The binder covers a patch of an ArpU family transcriptional regulator from Limosilactobacillus where helices meet a loop. The helices present tyrosines, small nonpolar side chains, a glutamine and arginines, while the loop offers proline, serine, phenylalanine and aspartate.

Target sequence: MGVLFQFQPINKQATAANVRQFFKRDVEKLEQLAGSSLSDIYHSPSFDGVASHTNYLNNTETQVLKAIDARKELCLIVQAITACTETSRTILISKYINHLPMFRIEQLIGYGSSQTKVKQRTALFEFADHYATYGRDLRVKA

The binder is a nanobody, with this starting sequence: EVQLVESGGGLVQAGGSLRLSCVASGITISSRLMAWYRQPPGNERDWVATILLGIPVYADSVKGRFTVSRDNAKNTLYLQMNSLEPEDTATYYCWDLKSDIWGQGTLVTVSS

All structures and binding effects here are computed, and would take experiments to confirm. Residues are numbered sequentially along each chain, not by an antibody scheme.

At the start, CDR2 lays Leu52 and Leu53 against the target loop around Pro45, while Thr50, Ile55 and Val57 gather around target Gln79. In CDR1, Ser31 meets target Phe47 and Leu33 meets Thr82. In CDR3, Trp95 rests on target Arg89 and Leu97 on Tyr42 and Thr82. The framework contributes Tyr37, Trp47 and Lys63. Each mutant is built on the running best and compared with it, and only improvements are carried forward.

## Mutant 1

What does Leu53Asn + Val57Ala do in CDR2?

Prediction: A large loss. Binder Leu53 had covered target Pro45, Ser46 and Phe47, and Val57 had leaned on target Gln79 and Tyr134. The mutant cannot be placed reliably on the target. Both mutations remove nonpolar surface, a plausible cause, but their effects cannot be separated.

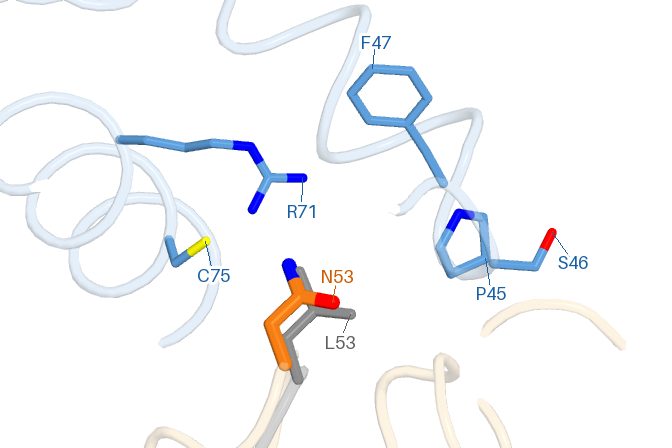
Leu53Asn, with the old side chain in gray, the new one in orange, and target Pro45, Ser46, Phe47, Arg71 and Cys75 in blue. These views use one predicted model apiece and draw its polar contacts as dashes; the description keeps to bonds found in a majority of the models.

## Mutant 2

How does Ile51Gln + Val57Tyr fare, also in CDR2?

Prediction: It is expected to bind far worse. Binder Ile51 only grazed target Gln79, whereas Val57 sat against both Gln79 and Tyr134. No dependable bound arrangement emerges, so contacts offer no explanation. Tyrosine may crowd the valine's site, or glutamine may unsettle CDR2 itself.

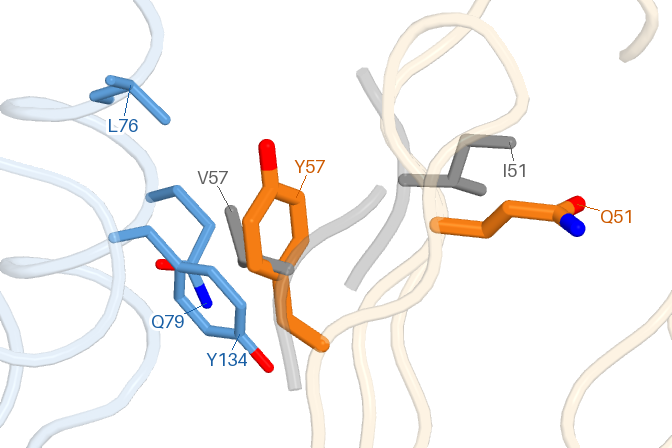
Ile51Gln + Val57Tyr near target Leu76, Gln79 and Tyr134.

## Mutant 3

What happens with Leu53Phe alone?

Prediction: The mutation is predicted to be very harmful. Leucine lay along target Pro45, Ser46 and Phe47, but with phenylalanine the binder's placement becomes uncertain. Being hydrophobic is apparently not enough here, and the rigid ring may fit the loop poorly.

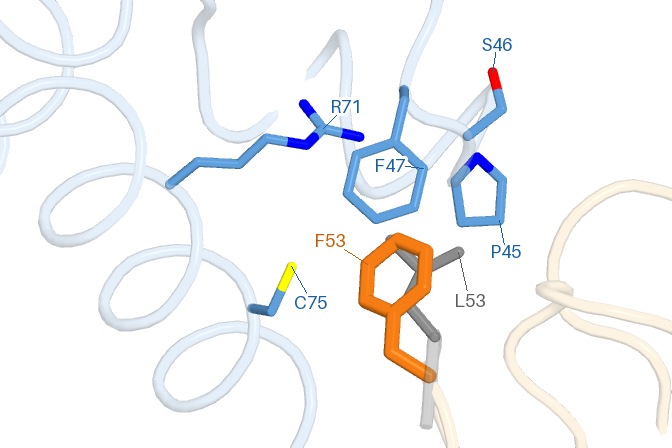
Leu53Phe beside target Pro45, Ser46, Phe47, Arg71 and Cys75.

## Mutant 4

Leu97Gly removes a CDR3 side chain. What follows?

Prediction: The modelled interface improves, and this becomes the running best. Leucine touched target Tyr42 and Thr82, whereas glycine hydrogen bonds to Tyr42 through its backbone. Binder Leu33 now reaches target Tyr42, binder Trp95 meets Thr82, and binder Ser31 bonds to the Pro45 backbone, although framework Trp47 leaves target His130. Removing the leucine may let its neighbours settle closer.

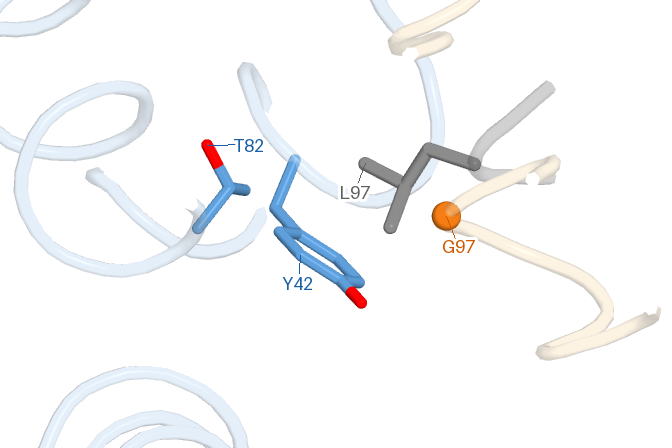
Leu97Gly with target Tyr42 and Thr82.

## Mutant 5

With Gly97 in place, what is the effect of Thr50Ser + Leu53Glu in CDR2?

Prediction: A gain, and both mutations are carried forward. Binder Ser50 hydrogen bonds to target Gln79, which threonine simply rested against. Glu53 gives up target Phe47 but keeps Pro45 and Ser46, adds Cys75, bonds to the Ser46 backbone and forms a salt bridge with Arg71. Elsewhere, the binder's Ile51 backbone bonds to target Gln79, Leu52 reaches target Ile41, and Trp47 regains target His130. Glutamate seems well matched, with a carbon stem for packing and a charged tip for arginine, though either mutation could supply the gain.

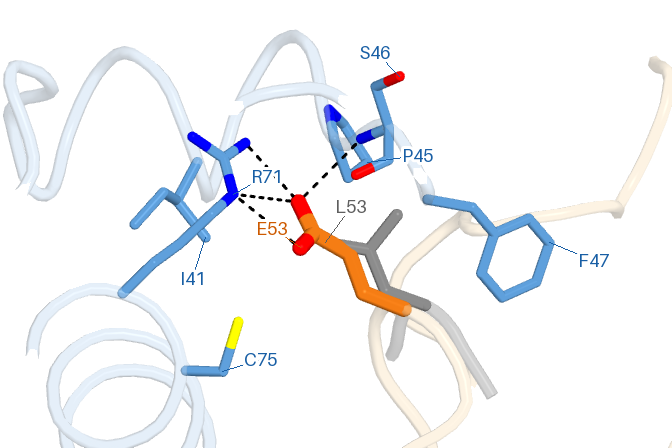
Leu53Glu among target Ile41, Pro45, Ser46, Phe47, Arg71 and Cys75.

## Mutant 6

Do the aromatic swaps Tyr58Phe + Trp95Tyr matter?

Prediction: They are predicted to be neutral, and are not kept. Position 58 in CDR2 only skims target Thr133 and Tyr134 with either ring. In CDR3, Tyr95 trades contact with target Thr82 for a hydrogen bond to Arg89. Binder Trp47 shifts from target His130 to Tyr134, and binder Asp60 loses its bond to Thr133. These exchanges may roughly cancel.

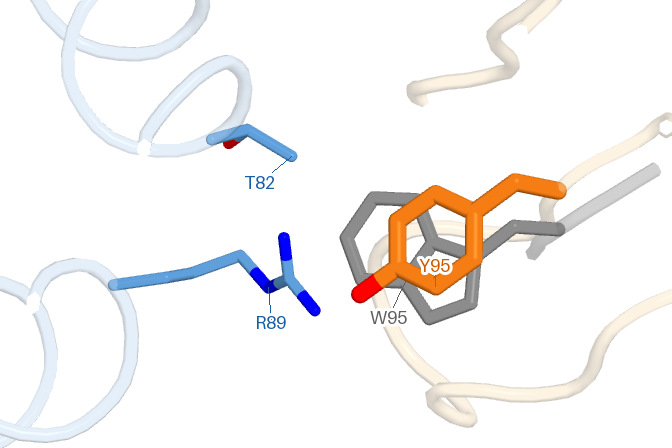
Trp95Tyr with target Thr82 and Arg89.

## Mutant 7

How does the interface respond to Leu33Phe in CDR1?

Prediction: The modelled interface deteriorates. Leucine spanned target Tyr42 and Thr82, while the ring keeps Thr82 and adds Val78 and Gln79 but misses Tyr42. Hydrogen bonds from binder Ser31 to target Pro45 and from binder Tyr37 to target Arg89 disappear, as does Leu52's contact with target Ile41. The extra bulk may nudge the binder out of register.

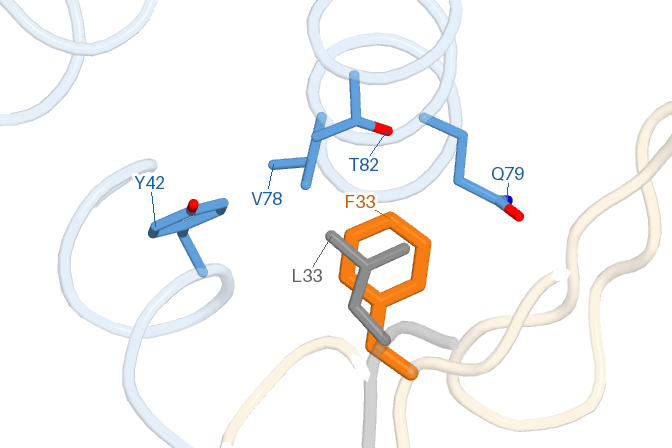
Leu33Phe against target Tyr42, Val78, Gln79 and Thr82.

## Mutant 8

What about a polar residue at the same site, Leu33Gln?

Prediction: This is predicted to be strongly deleterious. Glutamine hydrogen bonds to target Thr82 but forfeits leucine's packing against Tyr42 and Thr82. Binder Trp47 gains target Tyr134, yet Ser31 and Asp60 lose their bonds to target Pro45 and Thr133, and Leu52 parts from target Ile41. A polar bond appears to be poor compensation for nonpolar contact here.

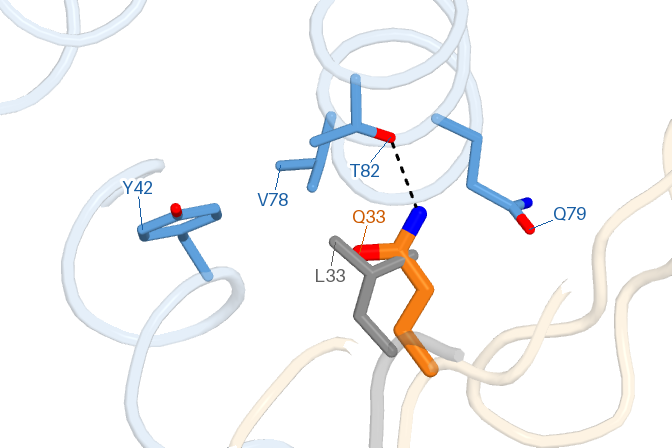
Leu33Gln against target Tyr42, Val78, Gln79 and Thr82.

## Mutant 9

What does the added methyl group of Ser30Thr do in CDR1?

Prediction: Modelled binding is about the same, so serine stays. It only brushed target Phe47, and threonine makes no lasting contact. This side chain probably lies too near the rim for a small change to count.

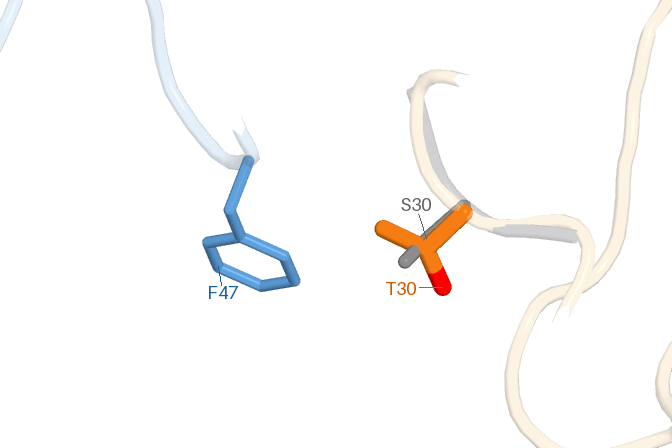
Ser30Thr near target Phe47.

## Mutant 10

And the same swap one residue along, Ser31Thr?

Prediction: It is predicted to be harmless, without displacing the running best. Both side chains bond to the target's Pro45 backbone and touch Ser46 and Phe47, though threonine no longer packs against Pro45. Binder Trp95 gains target Arg89, while Asp60 loses its bond to target Thr133. The shared hydroxyl may explain the similar behaviour.

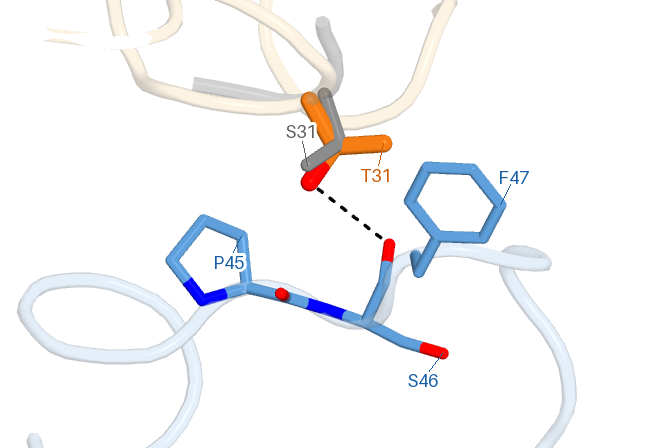
Ser31Thr beside target Pro45, Ser46 and Phe47.

## Mutant 11

Ser50Gln + Gly54Val enlarges two CDR2 residues. What is the result?

Prediction: A large loss. Binder Ser50 had bonded to target Gln79, and Gly54 lay just within reach of target Phe47. The mutant has no trustworthy docking position. Glutamine may be too long for the serine's space, or valine may strain a turn that suits glycine.

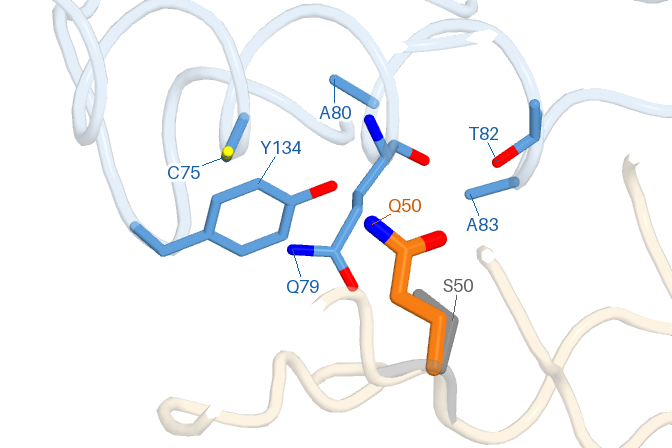
Ser50Gln, with the mutant laid onto the earlier design's pose, near target Cys75, Gln79, Ala80, Thr82, Ala83 and Tyr134.

## Mutant 12

How does Glu53Leu + Val57Thr, which restores the original leucine, compare?

Prediction: The mutant is predicted to bind much worse. Leu53 recovers target Phe47 but loses the Arg71 salt bridge and the Ser46 backbone bond. Thr57 keeps valine's contacts and adds a bond to target Gln79. The binder's Tyr58 backbone bonds to target Tyr134, while Asp60 and Lys63 both release target Thr133. Losing glutamate's polar interactions is a likely cause, but threonine may share the blame.

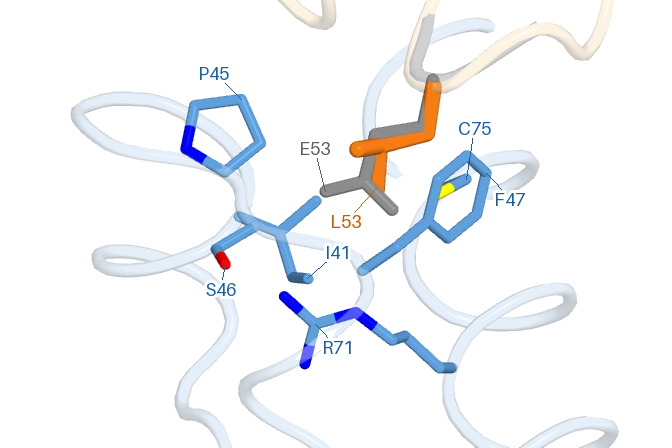
Glu53Leu among target Ile41, Pro45, Ser46, Phe47, Arg71 and Cys75.

## Mutant 13

Val57Gly + Gly97Gln removes a side chain in CDR2 and adds one in CDR3. What is the net effect?

Prediction: The pair is expected to be neutral, and is set aside. Gly57 replaces packing against target Gln79 and Tyr134 with a backbone bond to Gln79. Gln97 both bonds to target Tyr42 and lies against it, where glycine offered only a backbone bond. Binder Ile55 gains target Leu76, but Leu33 leaves target Tyr42, and Ile51 and Asp60 lose their bonds to target Gln79 and Thr133. A benefit at one site could be masking a cost at the other.

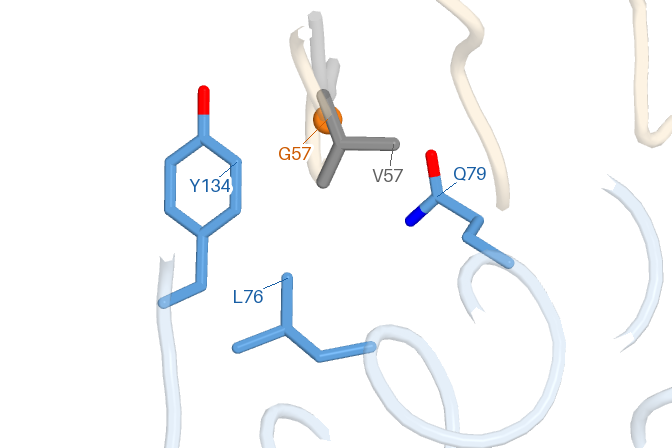
Val57Gly near target Leu76, Gln79 and Tyr134.

## Mutant 14

What comes of combining two earlier mutations as Leu33Phe + Gly97Gln?

Prediction: The combination is predicted to be beneficial and becomes the running best. Phe33 keeps leucine's contacts with target Tyr42 and Thr82 and adds Val78 and Gln79, while Gln97 again bonds to and rests on Tyr42. Target Asp48 is now held by the backbones of binder Ser30 and Gly54 and by a salt bridge from framework Arg70. Binder Ser31, Asp60 and Lys98 lose bonds to target Pro45, Thr133 and His43, respectively.

Since Leu33Phe alone is a predicted loss, adding Gln97 reverses the outcome, perhaps by seating the binder so that the ring reaches Tyr42. Gly97Gln is never tried alone, so the ring's own contribution remains uncertain.

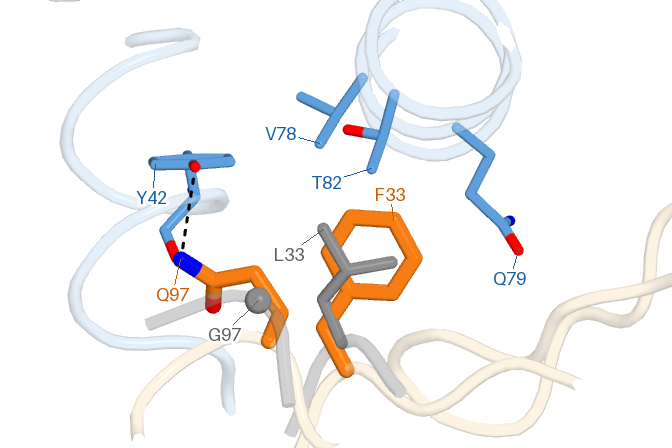
Leu33Phe + Gly97Gln with target Tyr42, Val78, Gln79 and Thr82.

## Mutant 15

On this new background, what does Ser31Asp + Tyr58Asn change?

Prediction: There is little change in computed binding, and neither mutation is kept. In CDR1, Asp31 touches target Phe47 as serine did. In CDR2, Asn58 stays at the fringe of target Thr133 and Tyr134. Binder Asn72 gains a bond to target Asp48 without evident benefit. Both mutated sites seem tolerant.

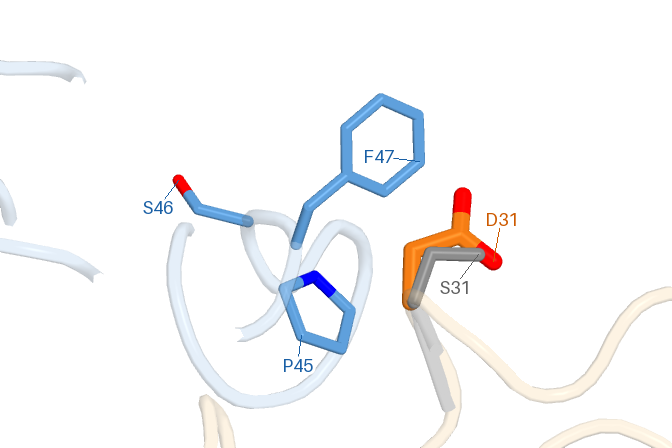
Ser31Asp beside target Pro45, Ser46 and Phe47.

## Mutant 16

What happens when Ser50His + Val57His puts two histidines in CDR2?

Prediction: The modelled interface deteriorates sharply. Binder Ser50 and Val57 both engaged target Gln79, but the nanobody now sits differently, with His50 bonding to target Asn18 and His57 touching target Ala17 and bonding to Gln21. The rings may be too bulky for the original site, though neither is tested separately.

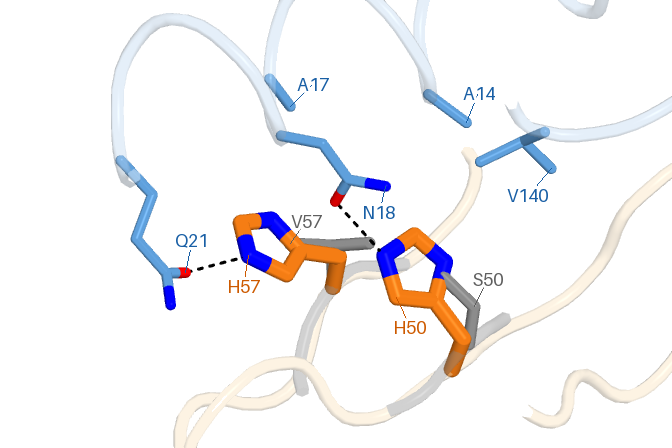
Ser50His + Val57His, with the old binder laid onto the new pose, near target Ala14, Ala17, Asn18, Gln21 and Val140.

## What the predictions favor

The overall best is mutant 14, which differs from the start by Leu33Phe + Thr50Ser + Leu53Glu + Leu97Gln. It is predicted to bind far better than the starting design, with a confidently modelled interface.

Final sequence: EVQLVESGGGLVQAGGSLRLSCVASGITISSRFMAWYRQPPGNERDWVASILEGIPVYADSVKGRFTVSRDNAKNTLYLQMNSLEPEDTATYYCWDQKSDIWGQGTLVTVSS

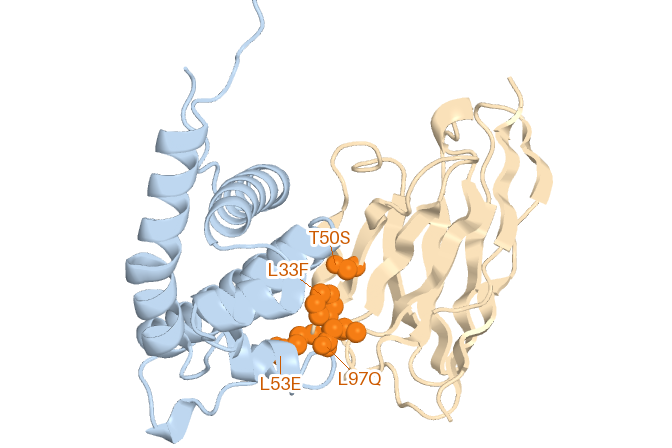
The final complex, with the target in pale blue, the binder in pale orange and the side chains that differ from the start as orange spheres.

The predictions favor a CDR2 that fits closely around target Gln79, with a small hydrogen-bonding serine at binder position 50 and nonpolar Leu52, Ile55 and Val57. At binder position 53 they favor glutamate, which can lie along the target loop and reach Arg71. Target Tyr42 and Thr82 suit a hydrophobic residue at binder position 33, with phenylalanine favored only alongside Gln97, and the improved designs all hydrogen bond to Tyr42 from position 97. Binder Tyr37, Trp47, Lys63 and Trp95 extend the interface over the helices, while Arg70 pairs with target Asp48.

Binder positions 30, 31, 58 and 95 tolerate the swaps tried, without predicted gain. The predictions argue against glutamine at 33 and phenylalanine at 53 and, less firmly because the mutations come in pairs, against bulky side chains at 50, 54 and 57.